# Nanobody swaps against an Adhaeribacter anti-sigma factor antagonist

The target, an anti-sigma factor antagonist from Adhaeribacter: MQVTHQKTPDSFVITIKGDIDATTSILVDSEINKIYGSPLKNLWIDCSEVQYLSSAGVGVFISHLQNLRKYKISLTLYGLKPKLKSVFSVLGLEHYLTLQPSLKDLSGIIIQELD

The starting nanobody, numbered sequentially along its chain: QVQLVESGGGLVQAGGSLRLSCAASGNILDVTTVGWYRQTPGSQRELVATILIFRGRPAGNTNYVDSVKGRFTISGDNAKNTVYLQMSSLKPEDTAVYYCNLPQYDESLLEVLKYWGQGTQVTVSS

A model of the two together, with the target as the first chain:
């Protein structure tokens, strides 16, 4: 389980490699908590290398929605495998966060070294 | 196994108010978006409002279809496992059967199971 981040002037990009469960979601939560207090507009989560997502894994993103709304930060999950994307869609979570397909052509995003 | 029971429908004059209830029982998992839908004969079910439930509590996140914004309010009561739809300024076009929906994630199957109630009729007379 690896969680890394990249920062641009108005965006924070988190990359997740591995499964998100009750134990590993703590690492994702820790990375997300780094954004508050910054003049960021976007939180992007690259989920393209996530194979499994537990209910607790879904919950870590939900637990931040109120603060993200308070700070006017948009949350986008991208690259979710079709089964996992369907989970978010059918749970109705697209009303509260954005899902995008894999971002194979991310013009303007600066990729930085892993932590 | 989740069971949903809607109540509170009825006949009301235009401009009136009704409060719908959706009582849930059974094993309700950590995260769900409870929704109210409505359906007229010959049409597909239409989303009306949703409320995000996290760890058995309303998370403060709601969503409404444009046609009901400012007139309908969705809310939850953790103590009673119940979601409400408060309907005000009712119009004849709000006449429909109203259904409560509770999707639940089964992480072992990577699937979402949808639970529906039997529906409650709302009839708004002009």

All structures and changes in binding here are computed predictions, unconfirmed by measurement.

1. In the binder's CDR3, Tyr105 hydrogen-bonds to the target's Leu53 backbone and touches its Leu53, Ser54, Ser55, Val58, Val87 and Leu91. Binder Val112 meets target Val87, Val90 and Leu91, and binder Lys114 shares Val90. Does swapping tyrosine 105 to isoleucine, valine 112 to tryptophan and lysine 114 to leucine bring stronger binding than the starting design's? No, predicted binding weakens greatly. No reliable pose emerges, and no single swap can be blamed.

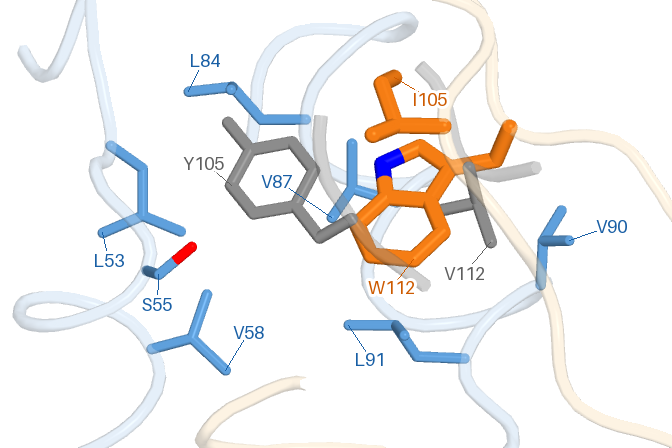
Tyrosine 105 to isoleucine and valine 112 to tryptophan, overlaid on the earlier pose near target Val58 and Val87, with old side chains gray, new ones orange and target residues blue. The close-ups each come from a single predicted structure, whose polar contacts are dashed; the text goes by what most predictions agree on, which may be fewer bonds.

2. Binder Thr33, in CDR1, hydrogen-bonds to the target's Leu91 backbone and touches its Gly92 and Tyr96. How does threonine 33 to leucine, with tyrosine 105 to tryptophan at the Val58 and Val87 patch, alter recognition of the target? Predicted recognition worsens sharply. The candidate cannot be placed with confidence, perhaps through crowding or the loss of threonine's hydrogen bond.

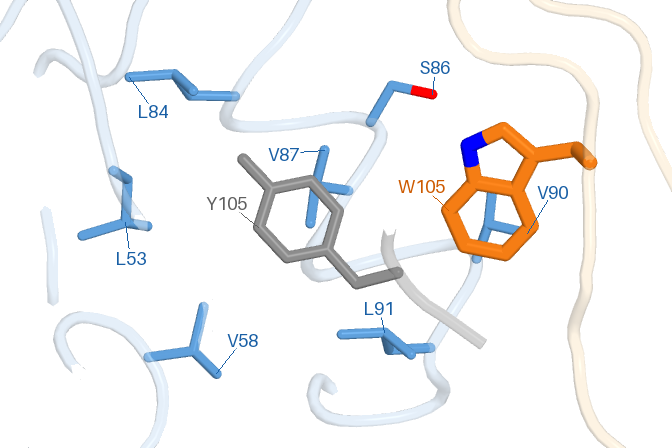
Tyrosine 105 to tryptophan, overlaid on the earlier pose near target Val58, Val87 and Leu91.

3. How would leucine 110 to threonine, where CDR3 rests against target Tyr52 and Lys83, change the interaction? It would be expected to weaken it greatly. No dependable pose remains, suggesting that small, polar threonine cannot replace leucine's hydrophobic surface.

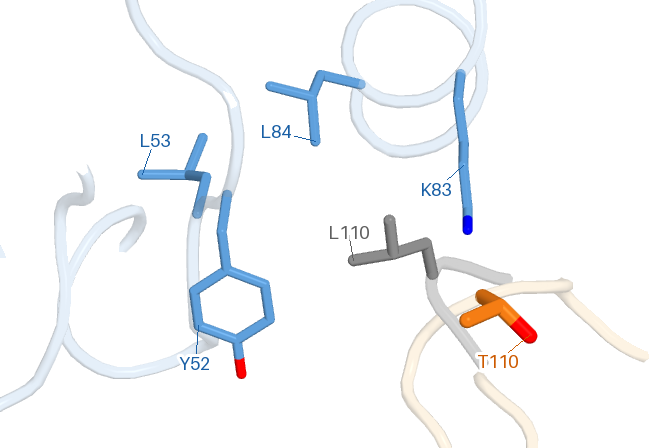
Leucine 110 to threonine beside target Tyr52, Lys83 and Leu84.

4. What happens to binding with leucine 52 to lysine, where CDR2 lies against target Ile62 and Tyr96? Predicted binding gets much weaker. The lysine only grazes target His95, the pose shifts, and binder Thr33 loses its hydrogen bond. A charge probably suits this hydrophobic patch poorly.

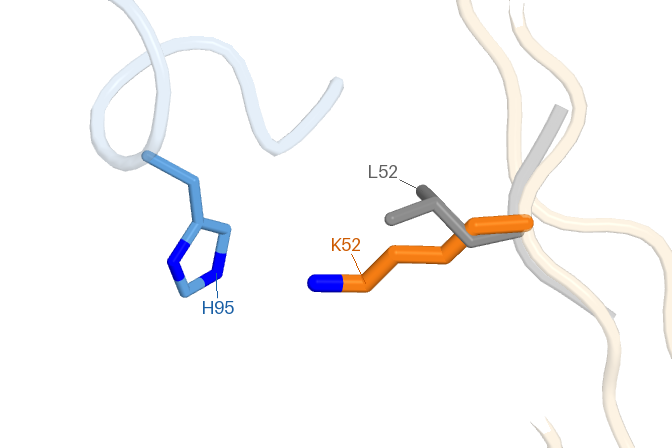
Leucine 52 to lysine near target His95, with the old binder overlaid on the new pose.

5. Binder Val31 contacts target Val58 and Ile62, while binder Ile51 just brushes target Tyr96. Does valine 31 to alanine, with isoleucine 51 to threonine, bring stronger binding than the incumbent's? No, predicted binding roughly matches it, and the starting design stays. Ala31 keeps Ile62 but loses Val58, and Thr51 still skims Tyr96, so the lost contact seems dispensable.

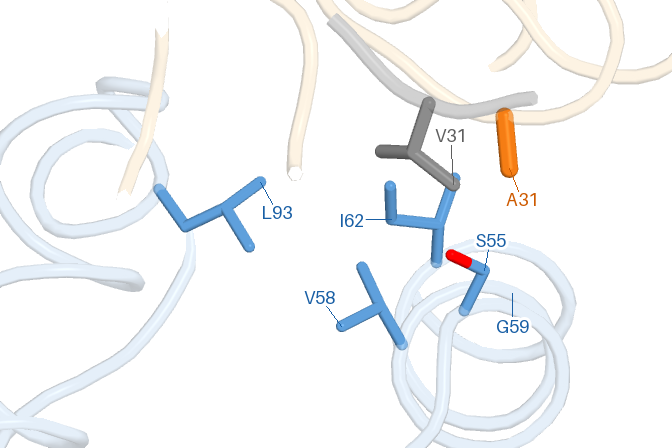
Valine 31 to alanine beside target Val58 and Ile62.

6. Binder Leu110 touches target Tyr52 and Lys83, and binder Val112 touches target Val87, Val90 and Leu91. How do leucine 110 to phenylalanine and valine 112 to threonine alter recognition? Modelled recognition worsens. Phe110 trades Tyr52 for target Leu84, Thr112 loses Leu91, and binder Tyr105 gives up part of its packing. Extra bulk, extra polarity or both may unsettle CDR3.

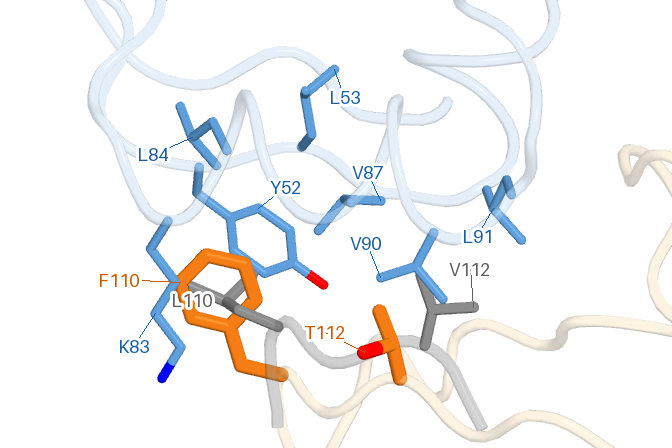
Leucine 110 to phenylalanine and valine 112 to threonine near target Lys83, Leu84, Val87 and Val90.

7. How would leucine 109 to arginine, at a CDR3 position with no lasting target contact, change the interaction? It would strengthen it, by prediction, and this candidate becomes the incumbent. Arg109 hardly reaches target Lys83, so the contacts do not explain the gain.

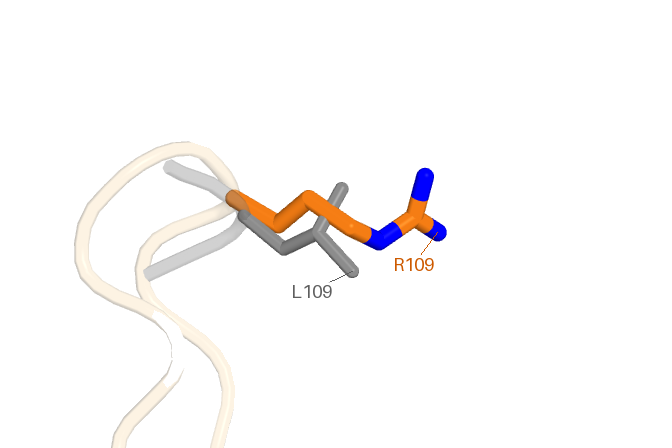
Leucine 109 to arginine, with no target residue close enough to draw.

8. Binder Thr32 grazes target Leu91, binder Pro103 rests on it, and binder Glu107 touches target Ser54 and hydrogen-bonds to target Tyr52 and Ser55. What happens with threonine 32 to proline, proline 103 to threonine and glutamate 107 to leucine? Predicted binding gets far weaker, with no trustworthy pose. Leucine cannot make glutamate's side-chain hydrogen bonds, though adding or removing proline could also reshape the loops.

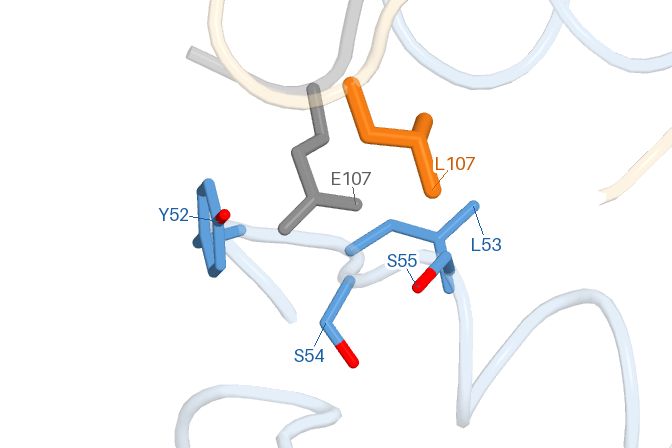
Glutamate 107 to leucine beside target Tyr52, Ser54 and Ser55.

9. Does glutamate 107 to aspartate, shortening the side chain that bonds to target Tyr52 and Ser55, bring stronger binding? No, computed binding is about level, and the incumbent stays. Asp107 keeps the bonds to Ser55 and reaches Tyr52 through its own backbone, so either acid appears to serve.

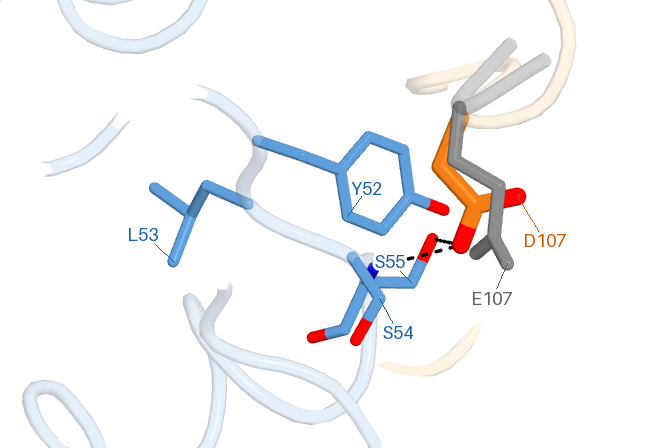
Glutamate 107 to aspartate beside target Tyr52, Ser54 and Ser55.

10. Binder Leu52 meets target Ile62 and Tyr96, binder Phe54 covers target Gly59, Ile62 and Ser63, and binder Leu110 now touches target Tyr52 and Leu84. How do leucine 52 to tryptophan, phenylalanine 54 to tyrosine and leucine 110 to tyrosine alter recognition? Predicted recognition worsens greatly. The pose is uncertain, possibly because large rings fit poorly where the leucines sit.

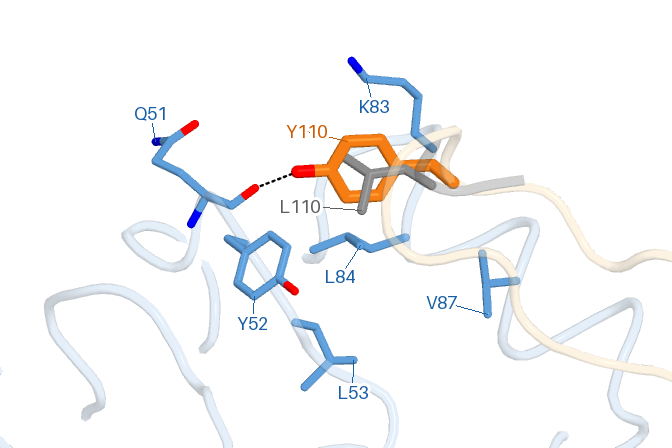
Leucine 110 to tyrosine near target Tyr52, Lys83 and Leu84.

11. How would proline 103 to valine, against target Leu91, and tyrosine 105 to asparagine, at the target's Val58 and Val87 patch, change the interaction? They would be expected to weaken it severely. No convincing pose is found. Losing the ring's broad contact is a plausible cause, as is losing proline's stiffness.

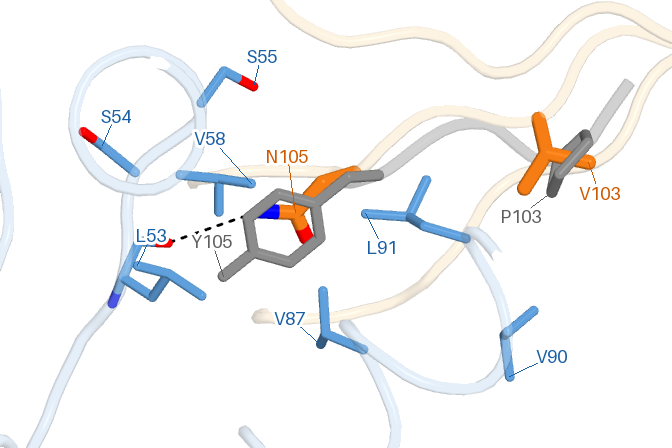
Tyrosine 105 to asparagine and proline 103 to valine near target Val58, Val87 and Leu91.

12. Binder Leu29 only brushes target Ser55, while binder Tyr105 bonds to the target's Leu53 backbone and covers the neighbouring patch. What happens with leucine 29 to glycine and tyrosine 105 to phenylalanine? Predicted binding improves, and both swaps join Arg109 in the incumbent. Gly29 makes no lasting contact, and Phe105 lets go of Leu53 but keeps target Ser54, Ser55, Val58, Val87 and Leu91. The ring seems to matter more than its hydroxyl, though either swap could supply the gain.

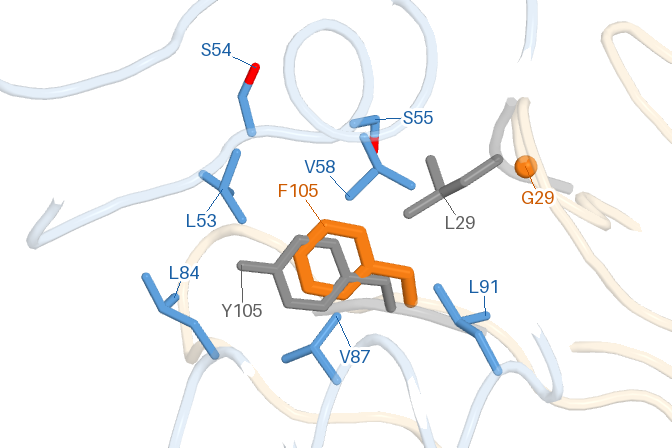
Tyrosine 105 to phenylalanine and leucine 29 to glycine, with target Leu53, Ser55, Val58 and Val87.

13. Does phenylalanine 54 to tyrosine, over target Gly59, Ile62 and Ser63, bring stronger binding? No, modelled binding is about the same, and the swap is dropped. Tyr54 touches the same residues, so its hydroxyl seems tolerated without adding much.

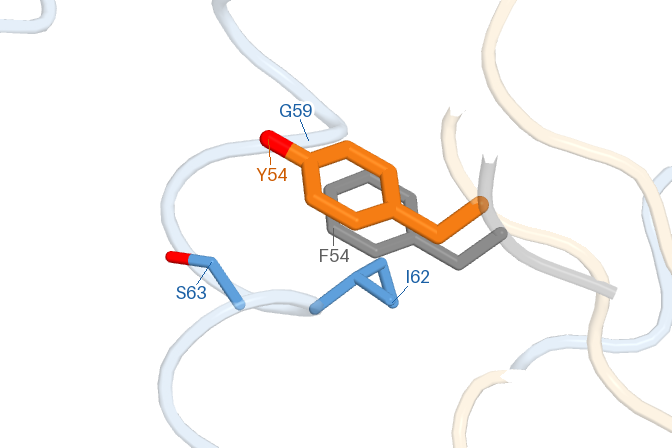
Phenylalanine 54 to tyrosine beside target Gly59, Ile62 and Ser63.

14. Binder Glu107 bonds to target Tyr52 and Ser55, and binder Leu110 now meets target Tyr52, Lys83 and Leu84. How do glutamate 107 to aspartate and leucine 110 to threonine alter recognition? Predicted recognition worsens. Asp107 keeps only a contact with target Ser54, and Thr110 has no stable partner. Since aspartate alone is neutral in candidate 9, threonine is the likelier cause.

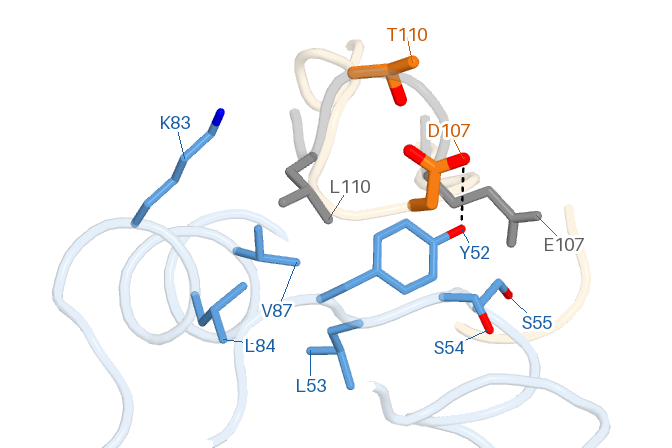
Glutamate 107 to aspartate and leucine 110 to threonine near target Tyr52, Ser55 and Lys83.

15. How would leucine 110 to threonine alone, against target Tyr52, Lys83 and Leu84, change this incumbent's interaction? It would weaken it greatly in the prediction. Thr110 retains only Lys83, again pointing to lost hydrophobic packing. The contacts do not explain why candidate 14 suffers less.

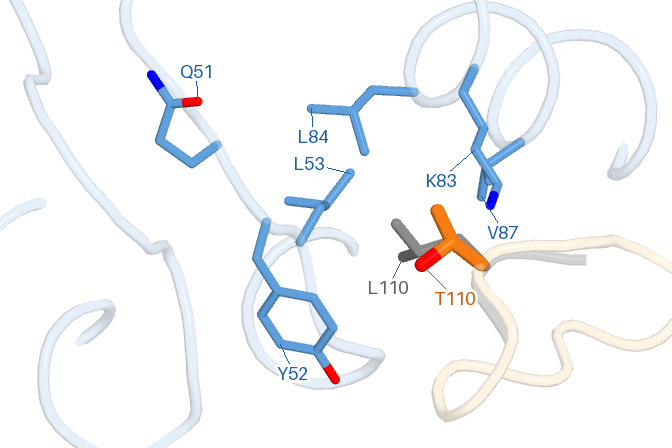
Leucine 110 to threonine beside target Tyr52, Lys83 and Leu84.

16. Binder Asp30 skims target Ser55, binder Pro103 rests on target Leu91, and binder Leu110 meets target Tyr52, Lys83 and Leu84. What happens with aspartate 30 to valine, proline 103 to methionine and leucine 110 to isoleucine? Predicted binding improves, and all three are kept. Val30 settles against Ser55, Met103 contacts target Val90 instead of Leu91, and Ile110 keeps leucine's partners. Added nonpolar surface may help, but no swap can be credited separately.

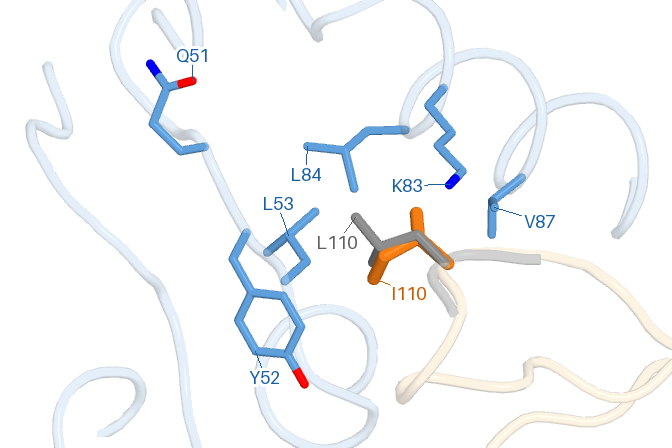
Leucine 110 to isoleucine beside target Tyr52, Lys83 and Leu84.

Candidate 16 is the best overall and is predicted to bind far better than the start, with a confidently modelled interface. It carries the new residues Gly29, Val30, Met103, Phe105, Arg109 and Ile110.

Its sequence: QVQLVESGGGLVQAGGSLRLSCAASGNIGVVTTVGWYRQTPGSQRELVATILIFRGRPAGNTNYVDSVKGRFTISGDNAKNTVYLQMSSLKPEDTAVYYCNLMQFDESRIEVLKYWGQGTQVTVSS

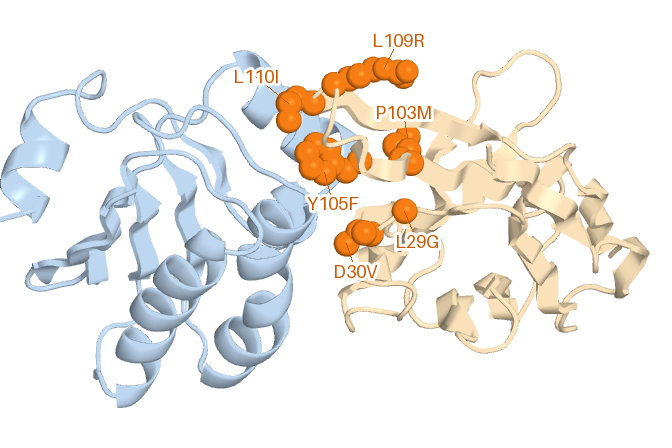
The final complex, with the target pale blue, the binder pale orange and side chains that differ from the start as orange spheres.

What does this target want from a binder? The predictions favor a CDR3 with closely fitted hydrophobic side chains: phenylalanine at 105 against target Val58 and Val87, leucine or isoleucine at 110 against target Tyr52, Lys83 and Leu84, and valine at 112 against target Val87, Val90 and Leu91. Beside these, they favor glutamate or aspartate at 107 to hydrogen-bond with target Ser55. Arginine at 109 helps for unclear reasons, while binder Gly29, Val30 and Met103 are supported only in combination with other swaps.

Outside CDR3, the favored design keeps leucine at 52 and an aromatic ring at 54 around target Ile62, along with hydrogen bonds from binder Thr33 to the target's Leu91 backbone and from binder Asn63 to target His95.

The predictions argue most directly against threonine at binder position 110 and lysine at 52. Isoleucine, asparagine or tryptophan at 105, leucine at 33 or 107, and large rings at 52, 110 or 112 also look risky, though each appears only alongside other swaps.